# Fitting a nanobody around a helical methionine

A methionine on one of the target's helices stood out at this site, with side chains from both CDR1 and CDR2 of the starting nanobody gathered around it. The target was a bacterial cytoplasmic protein, possibly a single domain of it. Every gain or loss described here, like every structure, was estimated by computation rather than measured.

Target sequence: MDHSTPSRKELIELAHYRMPFGKYKGRLLYELPLPYLVWFRGKGFPPGKLGRNLQIVFGMKENGLEGMLARIRKEFPRQNP

Starting nanobody: QVQLQESGGGLVQPGGSLRLSCAASGSISSKFMMGWYRQTPGNQRELVATILYWGTTDYADSLKGRFTISRENAENTVYLQMNSLKPEDTAIYYCKYDPLRKTQPVLGYWGQGTQVTVSS

A model of the two together, with the target as the first chain:
């Protein structure tokens, strides 16, 4: 099993995931500024689901791919509060 | 390890079409994203189009309607159909395979690039 790669369900969840605290509380993770994510990488990503999600978003934003998360959010809106 | 083989580039006149192919081989995950990027001299690579393993696509806004990304499941191959080509589309086009790993560092694989030249 490839548990190092997010499942479809996990990517849909990520597309709706909001920052739970800090300067950008309430903002979708894929909308976080790249410099803010670089700061987390230098400091160390938080433990747990938030940290894993931030790492995925960081990789996607480095490659200009965060638009895919916006696309997924549009296609699966009932995960959206 | 993943290897990517791009093909289909070349010289074409404005208004013409080309179809790029990228075949992925090696240790391929069933859960991945593939895409096309392009680069002109002096500039960073820019996203053209991406496709997720379940078929969702995304395109750079400026290219919508002229380019179409698609995939062939059986061969782990993605295609970029480029229509109505303009001189500003001239670039080296790179295929990328991204396994979307949850761990650090997040590493993707790049092809060697294929030249597309749109000129009279």
């Amino acid at each position: 099993m490839d548990h190092s790669t997010p499942s479809r369900k996990e990517l849909i969840e990520l597309a709706h995931y909001r920052m739970p605290f800090g300067k950008y509380k309430g903002r979708l993770l894929y909308e976080l500024p790249l410099p803010y994510l670089v700061w987390f990488r230098g400091k160390g990503f938080p433990p747990g689901k938030l940290g894993r999600n931030l790492q995925i978003v960081f990789g996607m934003k480095e490659n200009g791919l965060e638009g895919m998360l916006a696309r997924i959010r549009k296609e699966f809106p009932r995960q959206n509060p | 390890q993943v290897q990517l083989q791009e093909s289909g580039g070349g010289l074409v006149q404005p208004g013409g079409s080309l179809r790029l192919s990228c075949a992925a081989s090696g240790s391929i995950s069933s859960k991945f994203m593939m895409g096309w990027y392009r680069q002109t001299p002096g500039n960073q690579r820019e996203l053209v189009a991406t496709i997720l393993y379940w078929g969702t696509t995304d395109y750079a806004d400026s290219l919508k309607g002229r380019f179409t990304i698609s995939r062939e499941n059986a061969e782990n191959t993605v295609y970029l159909q480029m229509n109505s080509l303009k001189p500003e589309d001239t670039a080296i086009y790179y295929c990328k395979y991204d396994p979307l790993r949850k761990t650090q560092p997040v590493l993707g694989y790049w092809g060697q690039g294929t030249q597309v030249t749109v000129s009279s």

Numbering is sequential along each chain, with no antibody scheme. The binder's CDR2 covered that methionine, Met68, and nearby target residues Arg71, Ile72 and Glu75, while CDR3 reached the target's N-terminal loop. Each round made replacements in the best binder so far, the reference, and they were carried forward only if the variant scored above it.

## Round 1: Trp54→Asp + Thr56→Phe + Gln104→Trp

The predicted effect of this trio was strongly negative. Binder Trp54 had rested against target Arg8, Leu11 and Ile72, and Thr56 had hydrogen-bonded to target Glu75, while Gln104 had no stable partner. The variant could not be placed reliably, perhaps because it lost both the indole surface and the hydroxyl.

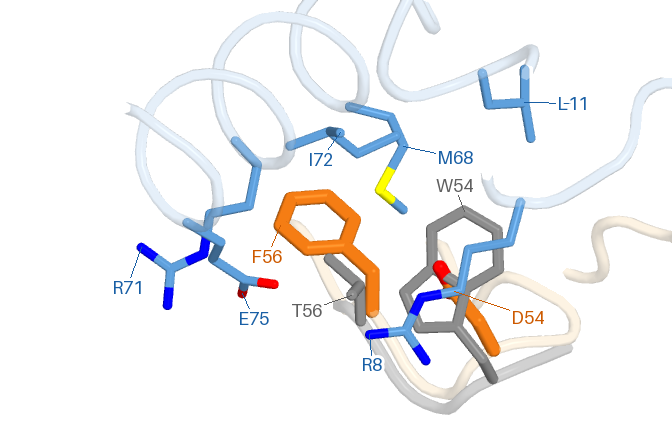
Thr56→Phe and Trp54→Asp overlaid on the reference pose, with old side chains gray, new ones orange and target residues, including Arg8, Ile72 and Glu75, blue. Each close-up shows one of several predicted models, with close polar atoms joined by dashes; some don't hold up in repeat predictions, and the text doesn't count them.

## Round 2: Lys31→Arg + Thr50→Ile + Trp54→Tyr

This variant scored below the reference. Binder Lys31 had lain against target Thr5 and Ser7, and Thr50 had grazed target Leu65 and Met68. Tyrosine kept position 54 aromatic, though smaller, but without a dependable model of the complex the cause remained open.

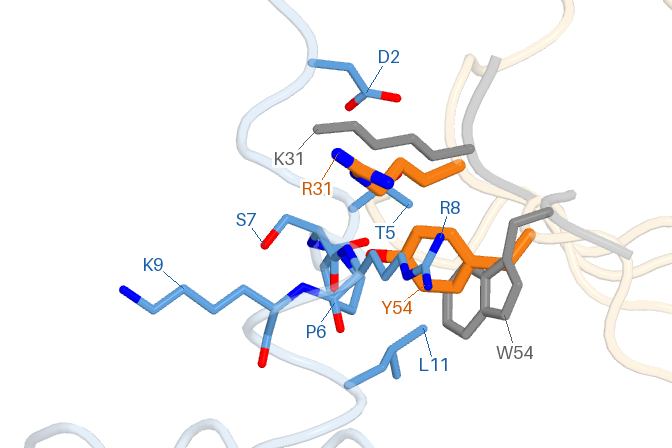
Trp54→Tyr and Lys31→Arg superimposed on the reference pose near target Thr5, Ser7, Arg8 and Leu11.

## Round 3: Leu52→Lys + Tyr53→Leu + Arg101→Thr

Together these scored far below the reference. Binder Leu52 had contacted target Met68 and Ile72, Tyr53 had hydrogen-bonded to the target's Arg8 backbone, and Arg101 was peripheral. No clear binding mode emerged; putting a charge against two hydrophobic side chains was a plausible cost.

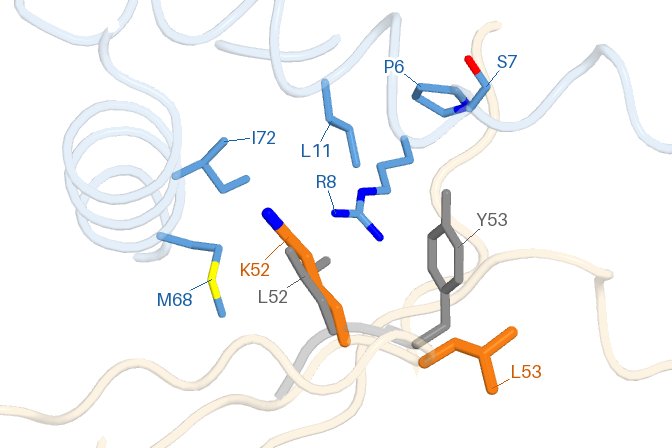
Leu52→Lys and Tyr53→Leu laid onto the reference pose beside target Arg8, Met68 and Ile72.

## Round 4: Thr56→Tyr + Gln104→Pro

The pair had a negative predicted effect. Binder Thr56 had fitted against target Met68 and Arg71 while bonding to Glu75. Tyrosine may have been too long there, or proline may have distorted CDR3; the variant's placement was too uncertain to tell.

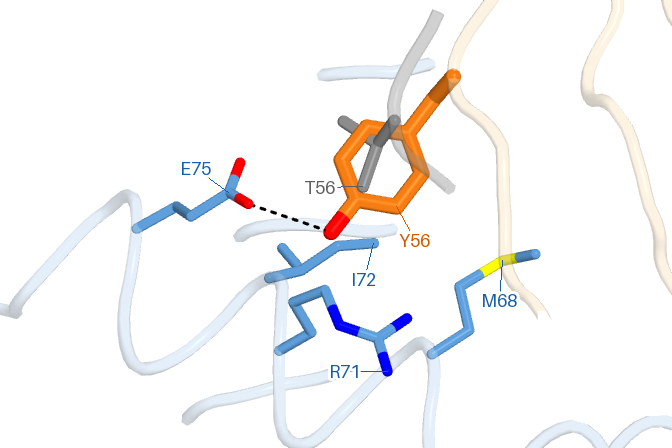
Thr56→Tyr with target Met68, Arg71, Ile72 and Glu75.

## Round 5: Thr56→Lys + Thr57→Phe + Pro99→Ala

Here the predicted effect was large and negative. Binder Thr57 had only skimmed the target helix, and the Pro99 backbone had bonded to target Thr5. Lysine at 56 might have paired with target Glu75 or been repelled by Arg71, but no trustworthy structure showed either.

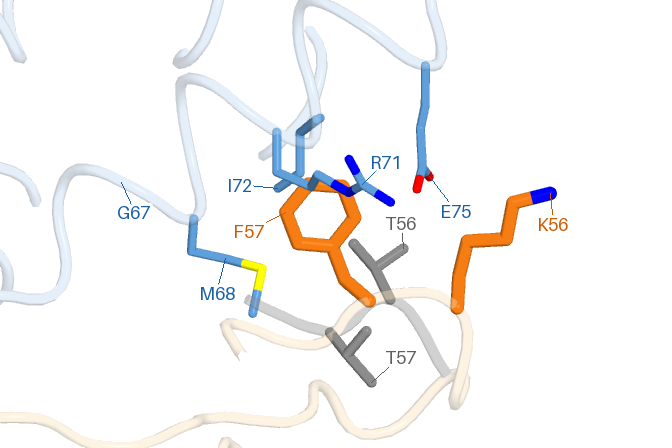
Thr56→Lys and Thr57→Phe overlaid on the reference pose at target Met68, Arg71 and Glu75.

## Round 6: Ile51→Lys + Leu52→Trp + Gln104→Ser

The resulting design scored far below the reference. Binder Ile51 had scarcely reached target Met68, but this position usually faces the nanobody core, where lysine fits poorly. Tryptophan at 52 could also have crowded target Met68 and Ile72, although the new contacts were unresolved.

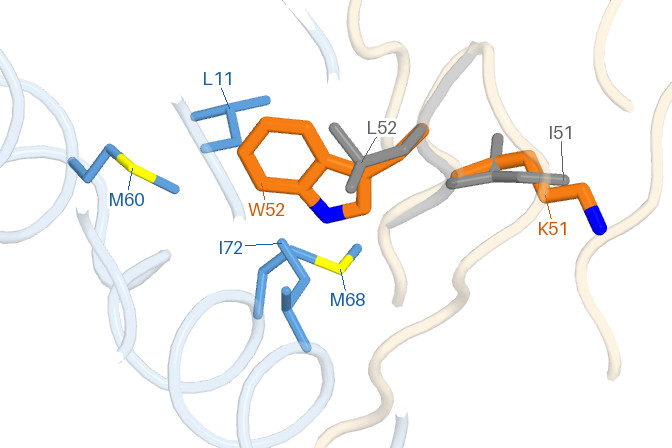
Leu52→Trp and Ile51→Lys superimposed on the reference pose near target Leu11, Met60, Met68 and Ile72.

## Round 7: Tyr53→Phe + Asp58→Asn + Arg101→Ser

These replacements scored below the reference. Phenylalanine lacked the hydroxyl that probably linked binder Tyr53 to the target's Arg8 backbone, and asparagine removed a charge beside target Gly67 and Met68. With no reliable arrangement predicted, neither explanation could be checked.

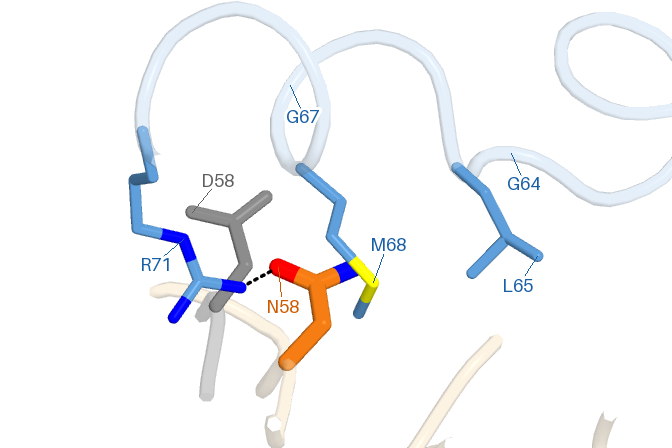
Asp58→Asn beside target Gly67, Met68 and Arg71.

## Round 8: Lys31→Gly + Leu52→Phe

A strongly negative predicted effect followed this pair. Glycine removed the side chain that had met target Thr5 and Ser7, while phenylalanine substituted a rigid ring for the leucine facing target Met68 and Ile72. The complex was poorly defined, so a shape mismatch was only a guess.

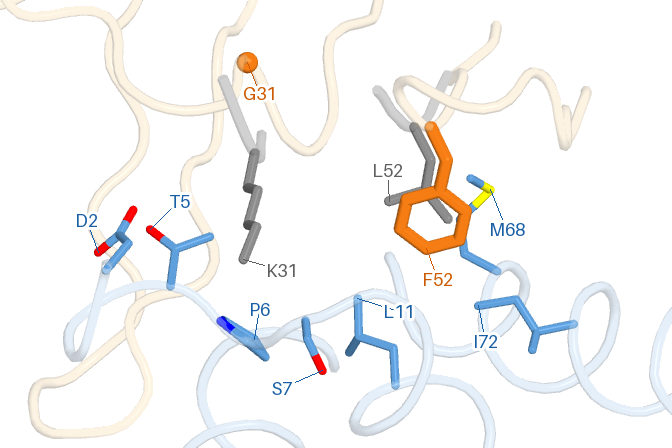
Leu52→Phe and Lys31→Gly with target Thr5, Ser7, Met68 and Ile72.

## Round 9: Asp58→Asn + Leu100→Phe + Arg101→Ser

The predicted effect was negative. Binder Leu100 had leaned on target Pro6, and where the phenylalanine settled was unclear. The other two replacements also appeared in round 7, so they may have contributed to both losses.

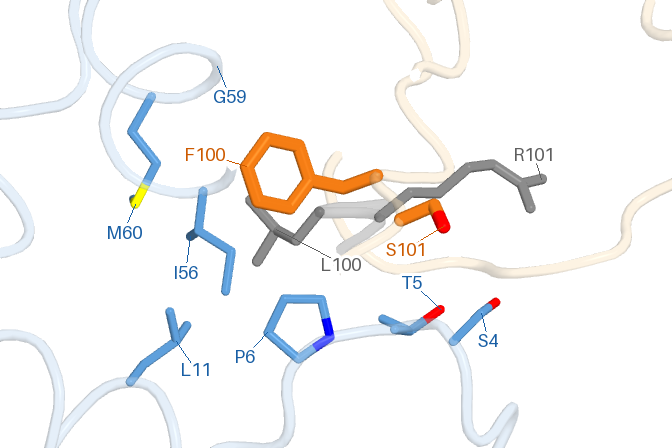
Leu100→Phe and Arg101→Ser near target Ser4, Pro6, Ile56 and Met60.

## Round 10: Trp54→Arg + Thr56→Leu + Gln104→Glu

This combination scored far below the reference. No convincing complex was modelled, but the chemistry suggested two problems: arginine at 54 would face the like charge of target Arg8, and a leucine side chain could not hydrogen-bond to target Glu75.

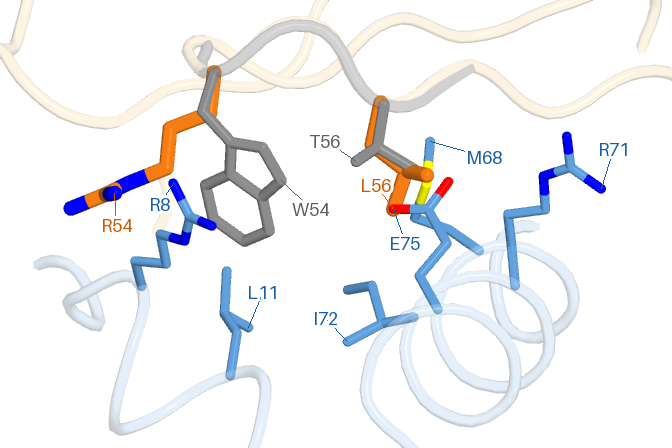
Trp54→Arg and Thr56→Leu laid onto the reference pose beside target Arg8, Leu11 and Glu75.

## Round 11: Tyr53→Pro + Thr56→Val + Thr57→Ile

The predicted effect was strongly negative, leaving the starting design as the reference. Valine kept threonine's shape without the hydroxyl for target Glu75, while proline removed the side chain near target Arg8 and may have bent CDR2. The variant's orientation remained uncertain.

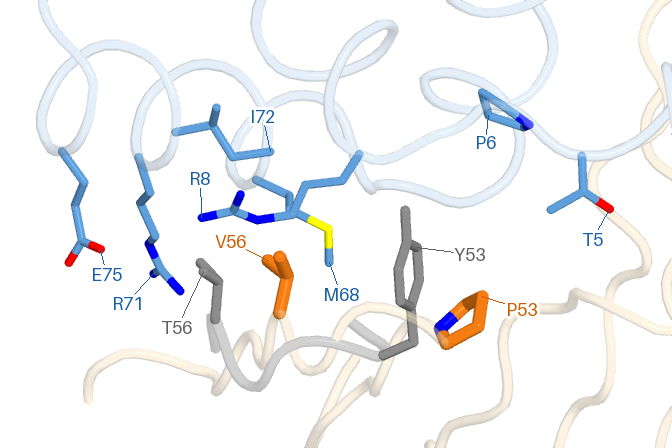
Thr56→Val and Tyr53→Pro with target Arg8, Met68 and Glu75.

## Round 12: Lys31→Arg + Asp98→Tyr + Lys102→Ala

This variant scored far above the reference and took its place. Binder Asp98 had hardly reached target Leu65, whereas Tyr98 lay against target Met60, Asn63 and Leu65 and hydrogen-bonded to the backbones of Gly59 and Met60. A ring tipped with a hydroxyl plausibly suited that mixture of nonpolar side chains and exposed backbone.

Binder Arg31 added a hydrogen bond to the target's Thr5 backbone. Ala102 gave up lysine's salt bridge to target Glu10 and its contacts with His3 and Pro6, but kept the backbone pairing with target Ser4 and nestled against Arg52 and Ile56. Binder Leu47 lost touch with target Leu65. No single replacement could be credited.

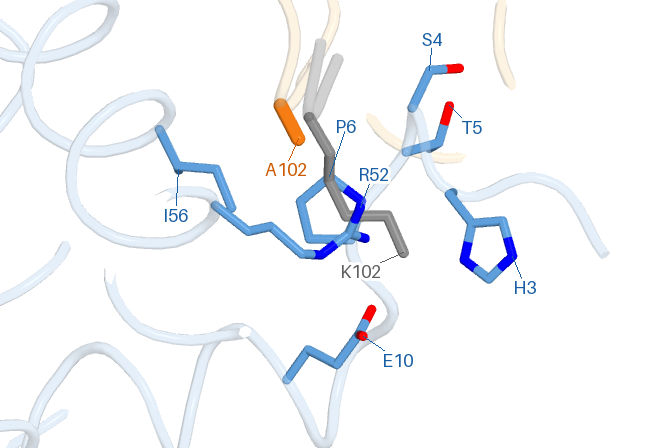
Lys102→Ala among target Ser4, Glu10, Arg52 and Ile56.

## Round 13: Pro99→Val + Thr103→Tyr

The predicted effect was positive, and both replacements entered the reference. Binder Pro99 by then had no persistent contact, whereas Val99 met target Thr5. Thr103 had brushed target Gln55; Tyr103 instead lay against target Ser4 and Arg52, and binder Leu100 gained target Met60. The added packing apparently outweighed the loss of hydrogen bonds from binder Tyr37 and Lys96 to target Asn63.

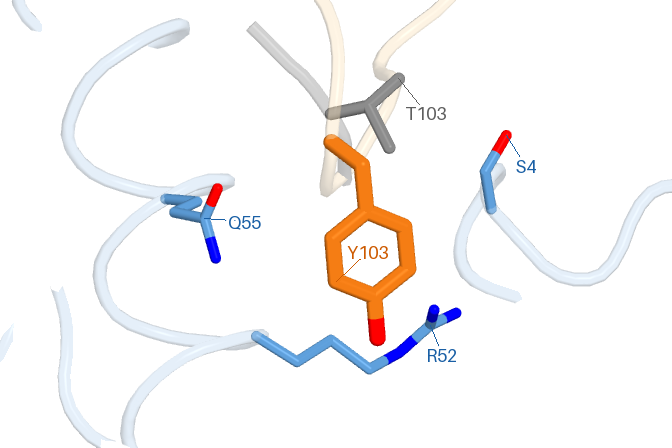
Thr103→Tyr with target Ser4, Arg52 and Gln55.

## Round 14: Thr56→Asn + Val99→Thr

The pair scored far below the updated reference. Binder Asn56 still hydrogen-bonded to target Glu75 but lost threonine's snug fit against Met68, Arg71 and Glu75. The more polar Thr99 only grazed target Thr5. Both positions shed packing, suggesting that preserving the hydrogen bond was not enough.

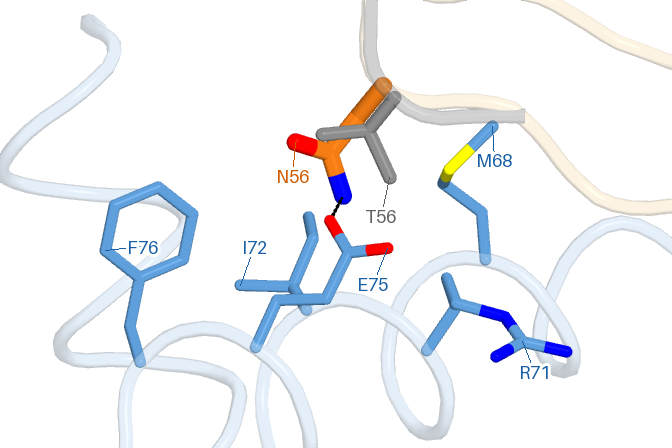
Thr56→Asn beside target Met68, Arg71 and Glu75.

## Round 15: Trp54→Asp + Ala102→Arg

These had a large negative predicted effect. Binder Asp54 formed a salt bridge with target Arg8 but lost Leu11 and Ile72, and Arg102 formed one with target Glu10 but lost Ile56. Binder Tyr53 gained hydrogen bonds to the target backbone, while Thr56 lost its bond to target Glu75. The new charge pairs, which are costly to desolvate, probably failed to repay the lost hydrophobic burial.

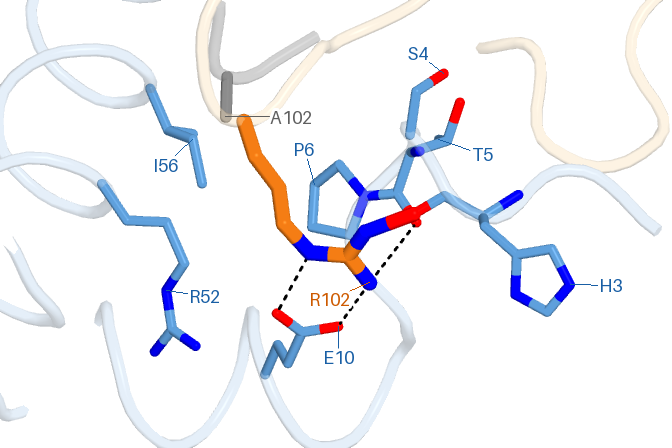
Ala102→Arg among target Ser4, Glu10, Arg52 and Ile56.

## Round 16: Arg31→Tyr + Ala102→Thr + Tyr103→Asp

The trio scored far below the reference. Binder Tyr31 lost arginine's hold on target Thr5 and Ser7, and Asp103 left target Ser4 and Arg52, merely skimming Gln55. Thr102 added a hydrogen bond to target Ser4 but no longer touched Arg52, and Val99 slipped off target Thr5. A looser grip on the N-terminal loop was a likely cause.

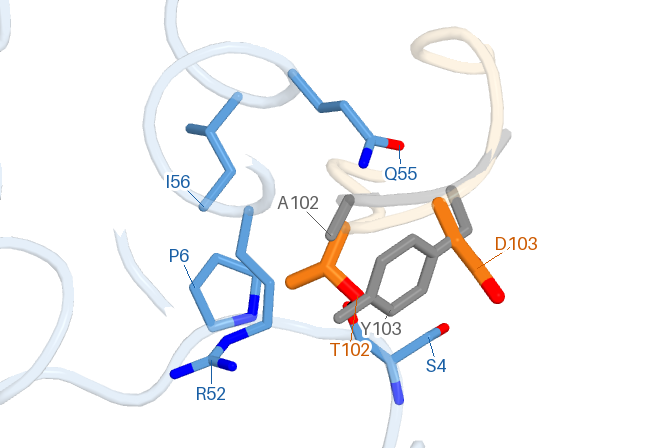
Ala102→Thr and Tyr103→Asp near target Ser4, Arg52, Gln55 and Ile56.

## Round 17: Met33→Phe + Asp58→Phe

The predicted effect was negative. Binder Phe33 retained target Leu65 and Met68 and added Met60, while Phe58 kept aspartate's neighbours, target Gly67, Met68 and Arg71. Binder Leu100 lost target Leu11, but other contacts appeared, including binder Trp54 with target Phe76. The contacts did not readily explain the decline.

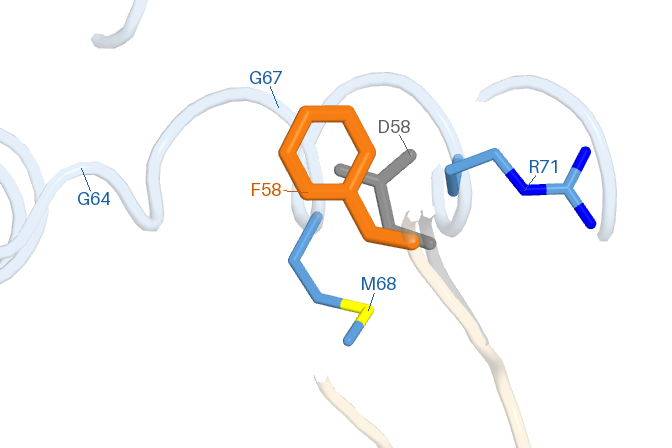
Asp58→Phe beside target Gly64, Gly67, Met68 and Arg71.

## The final design

The best design came from round 13 and carried Lys31→Arg + Asp98→Tyr + Pro99→Val + Lys102→Ala + Thr103→Tyr. It scored far above the start, with a confidently predicted interface.

Final sequence: QVQLQESGGGLVQPGGSLRLSCAASGSISSRFMMGWYRQTPGNQRELVATILYWGTTDYADSLKGRFTISRENAENTVYLQMNSLKPEDTAIYYCKYYVLRAYQPVLGYWGQGTQVTVSS

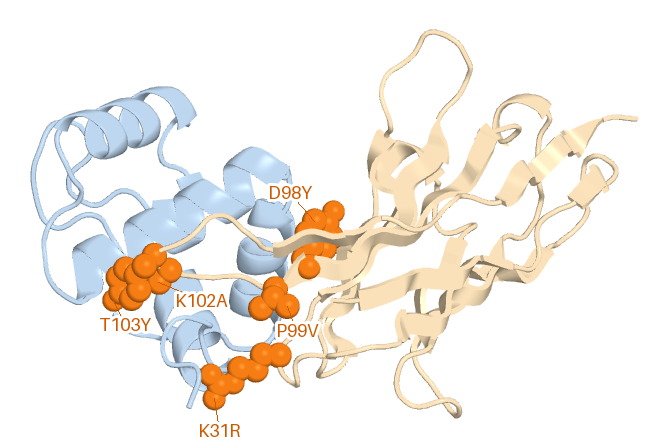
The whole final complex, with the target pale blue, the binder pale orange and side chains that differ from the start as orange spheres.

## What this target wanted from a binder

Around target Met68, the predictions favored the binder's original residues: flexible Met33, aliphatic Leu52, Tyr53 bonding to the target's Arg8 backbone, broad Trp54 over target Leu11 and Ile72, compact Thr56 offering a hydroxyl to target Glu75, and Asp58. Every variant that altered CDR2 scored lower, although replacements always came in groups, so individual preferences remained inferences.

The favored changes lay in CDR3 and CDR1: tyrosine at 98 against target Asn63 and Leu65, arginine at 31 and valine at 99 on target Thr5, and small Ala102 beside aromatic Tyr103 at target Ser4 and Arg52.

The predictions disfavored combinations that put charge at binder positions 52, 54 or 56, enlarged 52 or 56, or traded close packing for salt bridges.